Client: The target is the DUF4926 domain-containing protein from Rothia: MQYSLLEVVQLQQDFPNLSLFRGSTGTIVDTYMAPHEAYEVEFCDDRGVTIALLTLRPEQLRSISNL

The starting nanobody is: QVQLVESGGGLVQAGGSLRLSCAASGRTSDLVIVGWFRQAPGKERDIVAAIYVSDGSTYYADSVKGRFTISRDNAKNTVYLQMNSLKPEDTAVYYCNANGVDRRTRRGFISWGQGTQVTVSS

The two are predicted to dock like this:
């Protein structure tokens, strides 16, 4: 698995309908291996309220460089 | 919580300059990246520029490279967008955006400002 459970990651793709963009920070809340590698990623507002929960592939994500 | 307040928008003639400010308050030590997005009428919101809090590295959309400069004043928790050589196509609402990691919960978070209008007349 490229990313770990509870890891904070950044989007590599825009979702304008959701106001999520390249660089948006989200948290890995679940991981999947089959049928292919995928991640459940939670995006929250600054109060901790979930604004989106997306199933994403590893190429749609990147590690946070400076944390 | 993190609050973002934009200022500095207005009406300017083509070729002119404006400086936008985004003042961040609250849990500002949790911020990872702060940036500017813009949305023109009938268009999607697009990135303009961004700056990483830790090392000051920057990103610019191709359409603004060489004309816009993003910078940050750490002491004031304020991010600036210096916009030079403005064009009518730069007309949009400009939004400050911040992404961070809550140090207590270890969760990523996103915050948006309310936006400031920039209008560039020909």
């Amino acid at each position: 698995m490229q990313y770990s459970l509870l890891e904070v990651v950044q989007l590599q793709q825009d979702f304008p309908n959701l106001s999520l963009f390249r660089g948006s920070t989200g948290t890995i809340v679940d991981t999947y291996m089959a049928p292919h590698e995928a991640y459940e990623v939670e995006f929250c507002d600054d109060r901790g309220v979930t604004i989106a929960l997306l199933t994403l592939r590893p190429e749609q994500l990147r590690s946070i460089s400076n944390l | 919580q993190v609050q973002l307040v934009e200022s500095g928008g207005g009406l300017v003639q083509a070729g002119g300059s404006l400086r936008l400010s985004c003042a961040a308050s609250g849990r500002t030590s949790d911020l990872v990246i702060v940036g500017w997005f813009r949305q023109a009428p009938g268009k999607e919101r697009d990135i303009v520029a961004a700056i990483y809090v830790s090392d000051g590295s920057t990103y610019y959309a191709d359409s603004v490279k060489g004309r816009f400069t993003i910078s940050r004043d750490n002491a004031k928790n304020t991010v600036y967008l210096q916009m030079n050589s403005l064009k009518p196509e730069d007309t949009a609402v400009y939004y400050c955006n911040a992404n961070g990691v809550d140090r207590r919960t270890r969760r990523g978070f996103i915050s948006w400002g309310q936006g400031t209008q920039v209008t560039v007349s020909s």

Consultant: All the structures and binding outcomes here are computed predictions, and none has been measured.

Client: The first step is D55I in CDR2 with S111I in CDR3, numbering sequentially along each chain. True or false: this variant and the starting template bind about equally?

Consultant: False; it is predicted to bind worse. Isoleucine cannot replace Asp55's hydrogen bond to target Asn66. Ile111 rests against target Asp46 as serine does, but neighboring Ile110 loses its backbone bond to that residue. These losses may outweigh new packing by binder Gln1 and Val32.

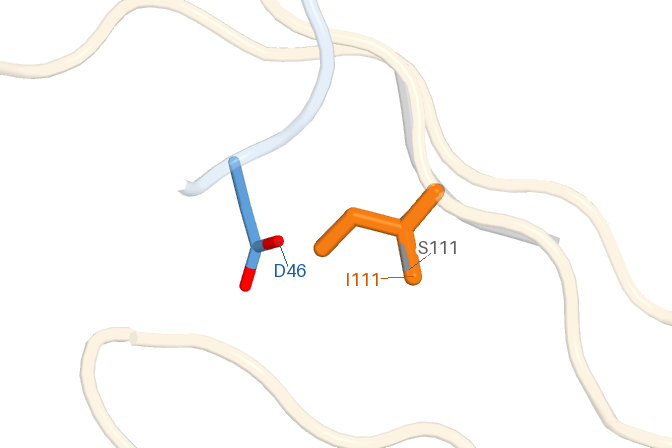
S111I beside target Asp46, with the old side chain gray, the new one orange and the target blue. Throughout, dashed lines are the polar contacts of just the one model drawn; only those that persist from model to model count as bonds in the text.

Client: Good or bad for binding: G108A with I110L, both in CDR3?

Consultant: Very bad, by prediction. In the template, Gly108's backbone bonds to target Thr27, while Ile110 nestles against target Phe43 and Ile51 and pairs its backbone with Cys44 and Asp46. The variant has no reliable placement, suggesting little tolerance for an added methyl, shifted branching, or both.

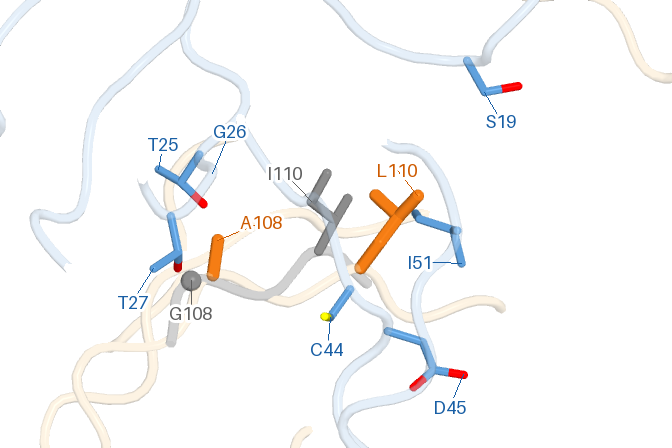
I110L and G108A near target Thr27, Cys44 and Ile51.

Client: Can the CDR3 mutations N99Q and R106N be regarded as beneficial?

Consultant: No, they are predicted to be strongly detrimental. Position 106 only grazes the target either way. The longer Gln99 keeps Asn99's contacts with target Ser24 and Thr25 and adds hydrogen bonds to Gly23 and Thr25. However, binder Gly100 and Arg107 lose their bonds to target Thr25 and Gly48, and Ile110 leaves target Phe43. The extra reach may displace the loop.

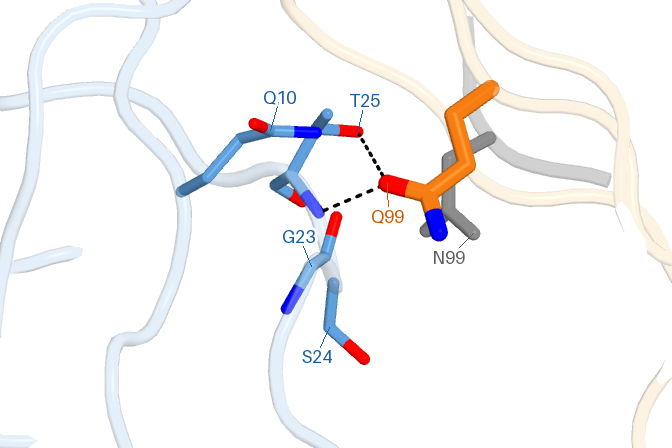
N99Q beside target Gly23, Ser24 and Thr25.

Client: Would G100R with F109Y, also in CDR3, hurt the binder's grip?

Consultant: Yes, it should weaken binding greatly, and no dependable pose is predicted. Gly100 and Phe109 both hold target Thr25 through their backbones, and Phe109 lies against target Asp46. Added bulk may disturb this close approach, though neither mutation can be singled out.

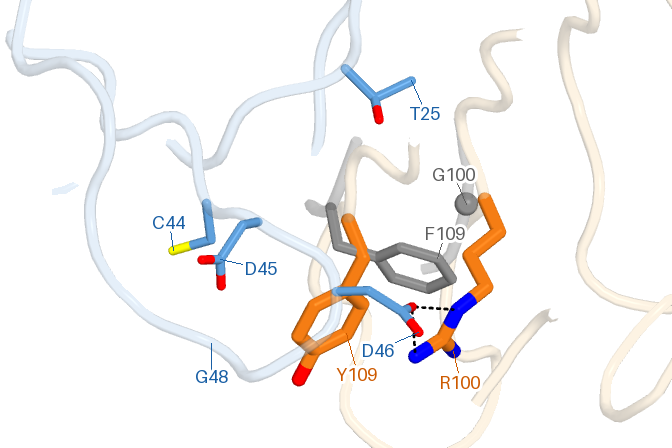
F109Y and G100R near target Thr25 and Asp46.

Client: True or false: Y52L in CDR2 with G108R leaves binding about the same?

Consultant: False; predicted binding is far worse, with no settled pose. Leucine lacks the hydroxyl available for Tyr52's hydrogen bond to target Gln10. Arginine puts a long side chain where Gly108 approaches target Thr27, plausibly crowding that strand.

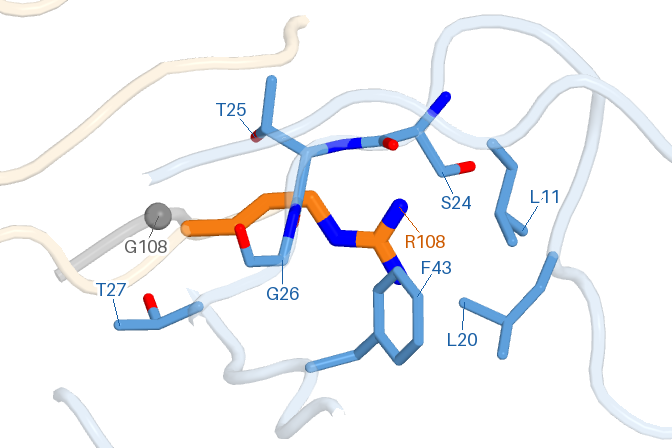
G108R laid onto the template's pose, near target Thr25, Gly26 and Thr27.

Client: Good or bad: Y52W with F109L?

Consultant: Bad, by a wide predicted margin. Trp52 merely brushes target Gln10, without tyrosine's hydrogen bond. Leu109 gives up phenylalanine's backbone bond to target Thr25 and its packing against Asp46, and binder Val2 also loses its bond to Asp46. Hydrophobicity alone seems insufficient to preserve these contacts.

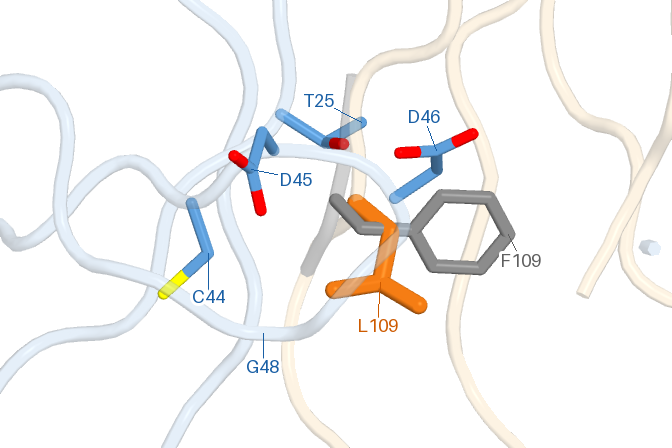
F109L near target Thr25, Cys44 and Asp46.

Client: Can G108D with F109W be considered beneficial for engaging the target?

Consultant: No, the prediction is much poorer, and the binder's position becomes uncertain. Both original residues make backbone bonds to the target strand carrying Thr25 and Thr27. Aspartate brings negative charge toward an acidic surface, and tryptophan may be too large for Phe109's place.

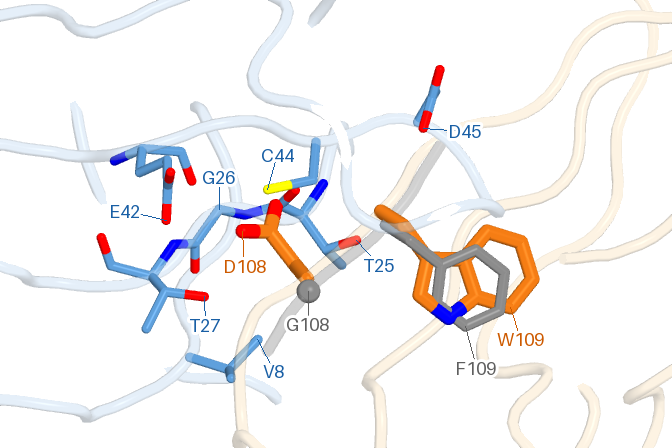
G108D and F109W overlaid on the template's pose, near target Thr25, Thr27 and Glu42.

Client: Would R107E with I110Y, in CDR3, hurt the grip?

Consultant: Yes, severely, according to the prediction, which finds no convincing pose. Arg107 forms a salt bridge with target Glu42, so glutamate would set like charges together. Tyrosine may also overfill Ile110's spot against target Phe43 and Ile51.

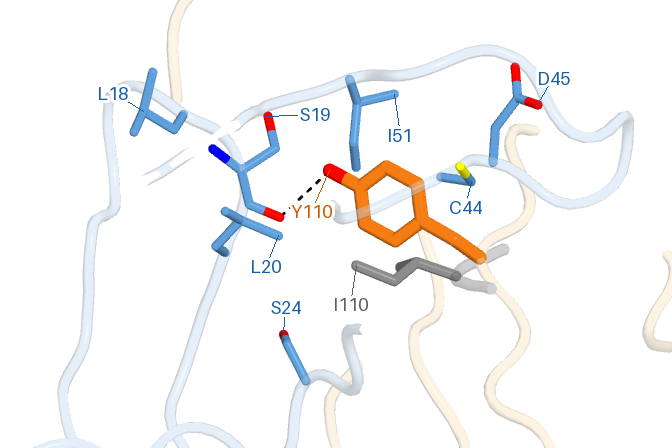
I110Y near target Leu20, Cys44 and Ile51.

Client: True or false: a variant with L31I in CDR1 and D102S in CDR3 binds about as well as the template?

Consultant: False; it is predicted to bind better and becomes the template. Neither position touches the target consistently, before or after, and binder Arg107 even loses its bond to target Gly48, so the contacts do not explain the gain. Removing negative charge might suit this acidic target.

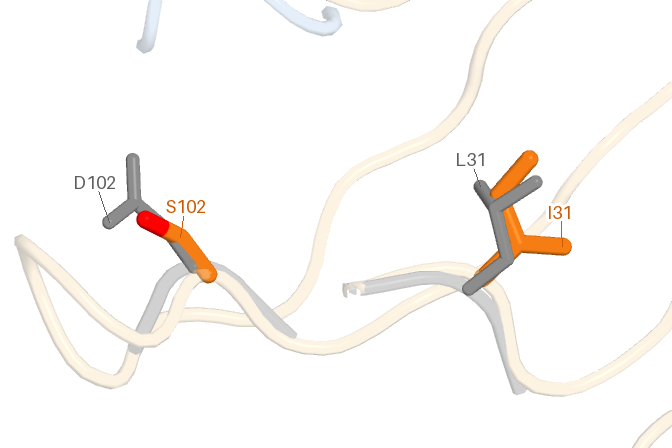
L31I and D102S, with no target residue close enough to draw.

Client: Good or bad on this template: R107Q with I110K?

Consultant: Bad; computed binding falls sharply and no trustworthy pose remains. Neutral glutamine cannot keep Arg107's salt bridge to target Glu42, and lysine brings a charge to where Ile110 meets the nonpolar target residues Phe43 and Ile51. Either could be costly.

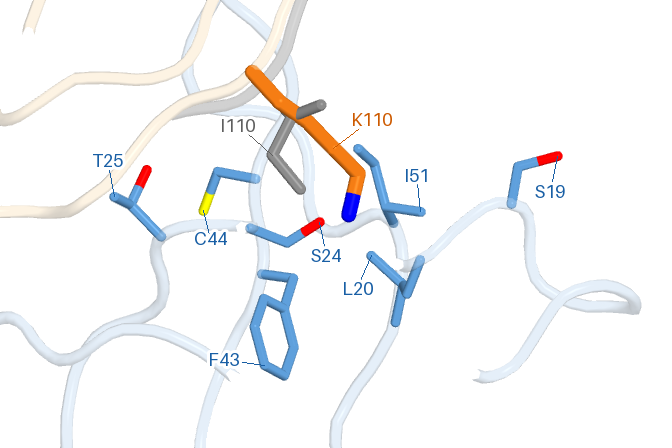
I110K laid onto the template's pose, near target Phe43, Cys44 and Ile51.

Client: Is N99H with F109K beneficial?

Consultant: No, it is predicted to be very harmful. A ring replaces Asn99's compact amide against target Ser24 and Thr25, and a flexible chain replaces Phe109's flat ring. Lysine might look attractive beside target Asp46, but the variant's placement is too uncertain to show any pairing.

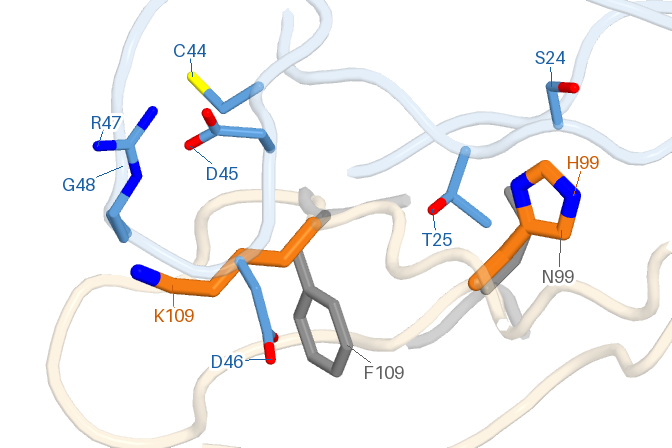
F109K and N99H near target Ser24, Thr25 and Asp46.

Client: Would G108D with I110F loosen the binder's hold?

Consultant: Yes, a much weaker hold is expected, with no clear docking. Phenylalanine is nonpolar like Ile110, but its ring may fit poorly against target Phe43 and Ile51. Aspartate again adds bulk and charge where Gly108 bonds to target Thr27, and could account for the loss by itself.

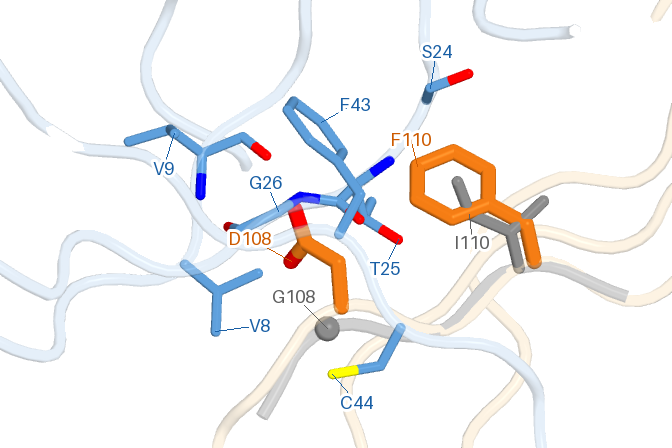
I110F and G108D overlaid on the template's pose, near target Thr25, Gly26 and Phe43.

Client: True or false: I33L in CDR1 with R103S in CDR3 leaves binding about equal?

Consultant: False; predicted binding improves, and both mutations join the template. Ile33 only skims target Gln10 and Gly23, whereas Leu33 settles against Gly23. Binder Tyr52 and Arg107 also gain packing against target Gln10 and Thr27, respectively. Leucine's shape may seat the binder better, but R103S could contribute, although position 103 makes no lasting contact either way.

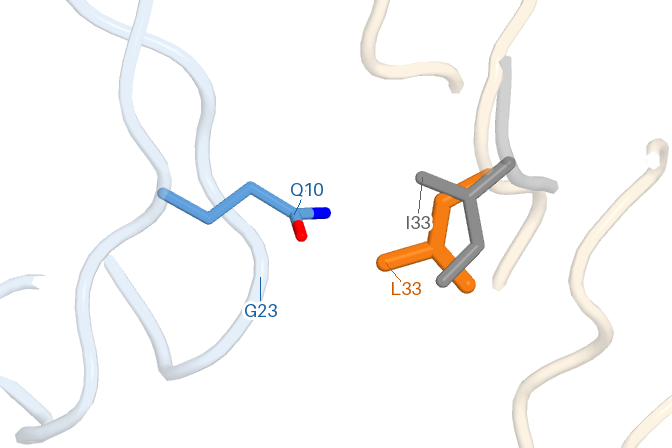
I33L beside target Gln10 and Gly23.

Client: Good or bad: G100N with I110Y?

Consultant: Very bad in the prediction, which cannot place the binder with confidence. Asparagine adds a side chain where Gly100's backbone meets target Thr25, and tyrosine puts a large, partly polar ring in Ile110's place by target Phe43 and Ile51. Crowding is plausible at either site.

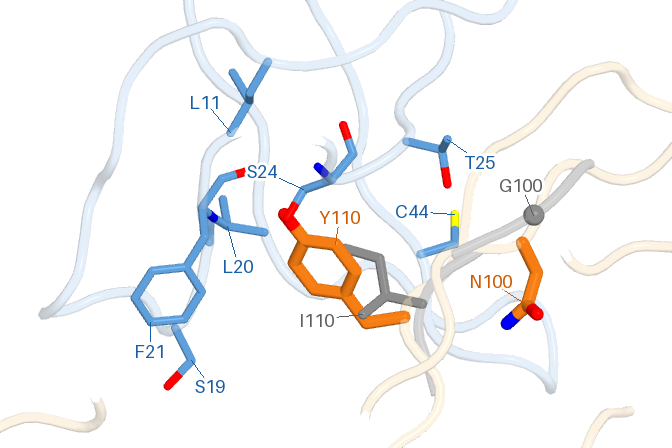
I110Y and G100N laid onto the template's pose, near target Ser24, Thr25 and Cys44.

Client: Can N99R with G100R be regarded as beneficial?

Consultant: No, modelled binding is far worse, and the pose is unresolved. Asn99 lies against target Ser24 and Thr25, and Gly100 bonds to Thr25. Adjacent arginines may be too bulky for this stretch, whatever their attraction to an acidic target.

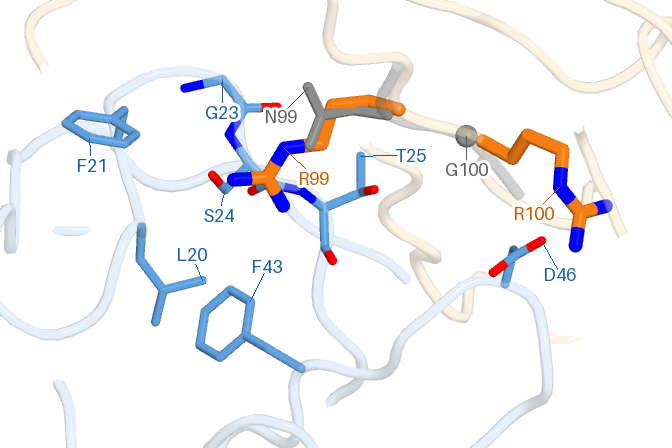
N99R and G100R overlaid on the template's pose, near target Ser24, Thr25 and Asp46.

Client: Would G100R with S111R hurt the grip?

Consultant: Yes, it is predicted to weaken binding greatly. Yet Arg100 keeps the backbone bond to target Thr25 and adds a salt bridge to Asp46, while Arg111 touches Asp46 as serine does. Other contacts form too, but binder Tyr52 loses its hydrogen bond to target Gln10, and Val32 leaves target Ile64. The binder may shift at the expense of CDR1 and CDR2, though the contacts do not readily explain so large a drop.

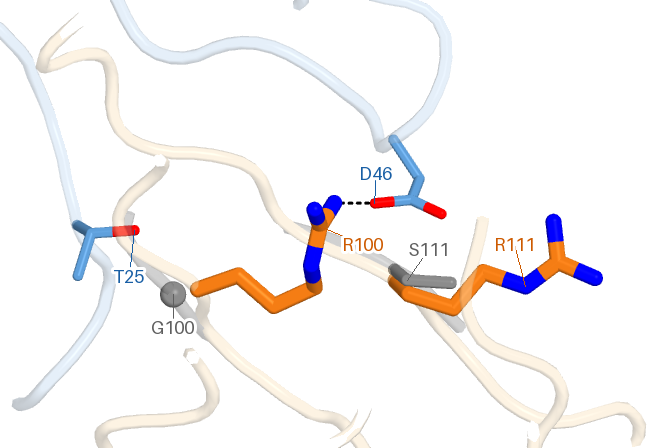
G100R and S111R beside target Thr25 and Asp46.

Client: True or false: the Y52W and G108T variant binds about as well as the template?

Consultant: False; it is expected to bind far worse, with no reliable pose. Tryptophan replaces a tyrosine that both packs against and hydrogen-bonds to target Gln10. Branched threonine may obstruct the close approach of Gly108's backbone to target Thr27.

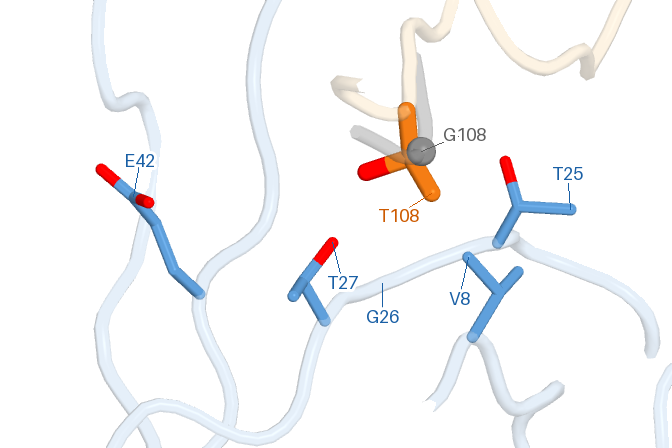
G108T near target Val8, Thr27 and Glu42.

Client: Which design is best overall?

Consultant: The template carrying L31I, I33L, D102S and R103S, which has a confidently modelled interface and is predicted to bind far better than the start: QVQLVESGGGLVQAGGSLRLSCAASGRTSDIVLVGWFRQAPGKERDIVAAIYVSDGSTYYADSVKGRFTISRDNAKNTVYLQMNSLKPEDTAVYYCNANGVSSRTRRGFISWGQGTQVTVSS

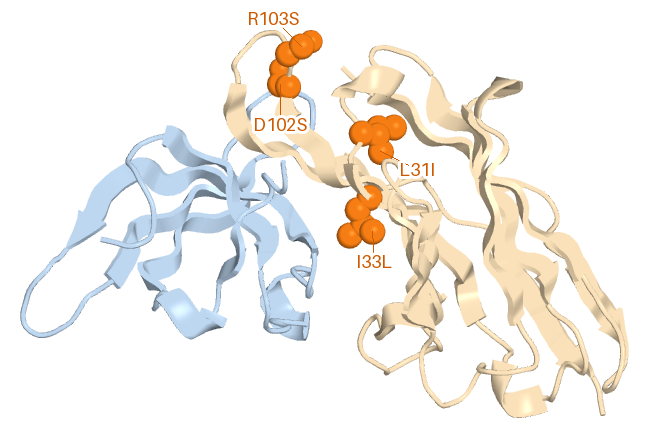
The final complex, with the target pale blue, the binder pale orange and the mutated side chains as orange spheres.

Client: What does this target want from a binder?

Consultant: The predictions favor a CDR3 whose backbone lies close against target Thr25, Thr27, Cys44 and Asp46. That means compact Asn99, glycines at 100 and 108, positive Arg107 for target Glu42, aromatic Phe109 against target Asp46, and branched, nonpolar Ile110 against target Phe43 and Ile51. Around that core, Tyr52 meets target Gln10, Leu33 meets target Gly23, and framework Phe37, Arg45 and Trp112 gather around target Phe21.

The predicted gains pair a subtle CDR1 reshaping with a serine in place of a charged CDR3 residue outside the interface. Since all mutations come in pairs, individual preferences remain inferences. The predictions argue against adding side chains to those glycines, replacing Tyr52, Phe109 or Ile110 even with similar residues, removing Arg107's charge, or gaining new polar contacts at the cost of existing ones.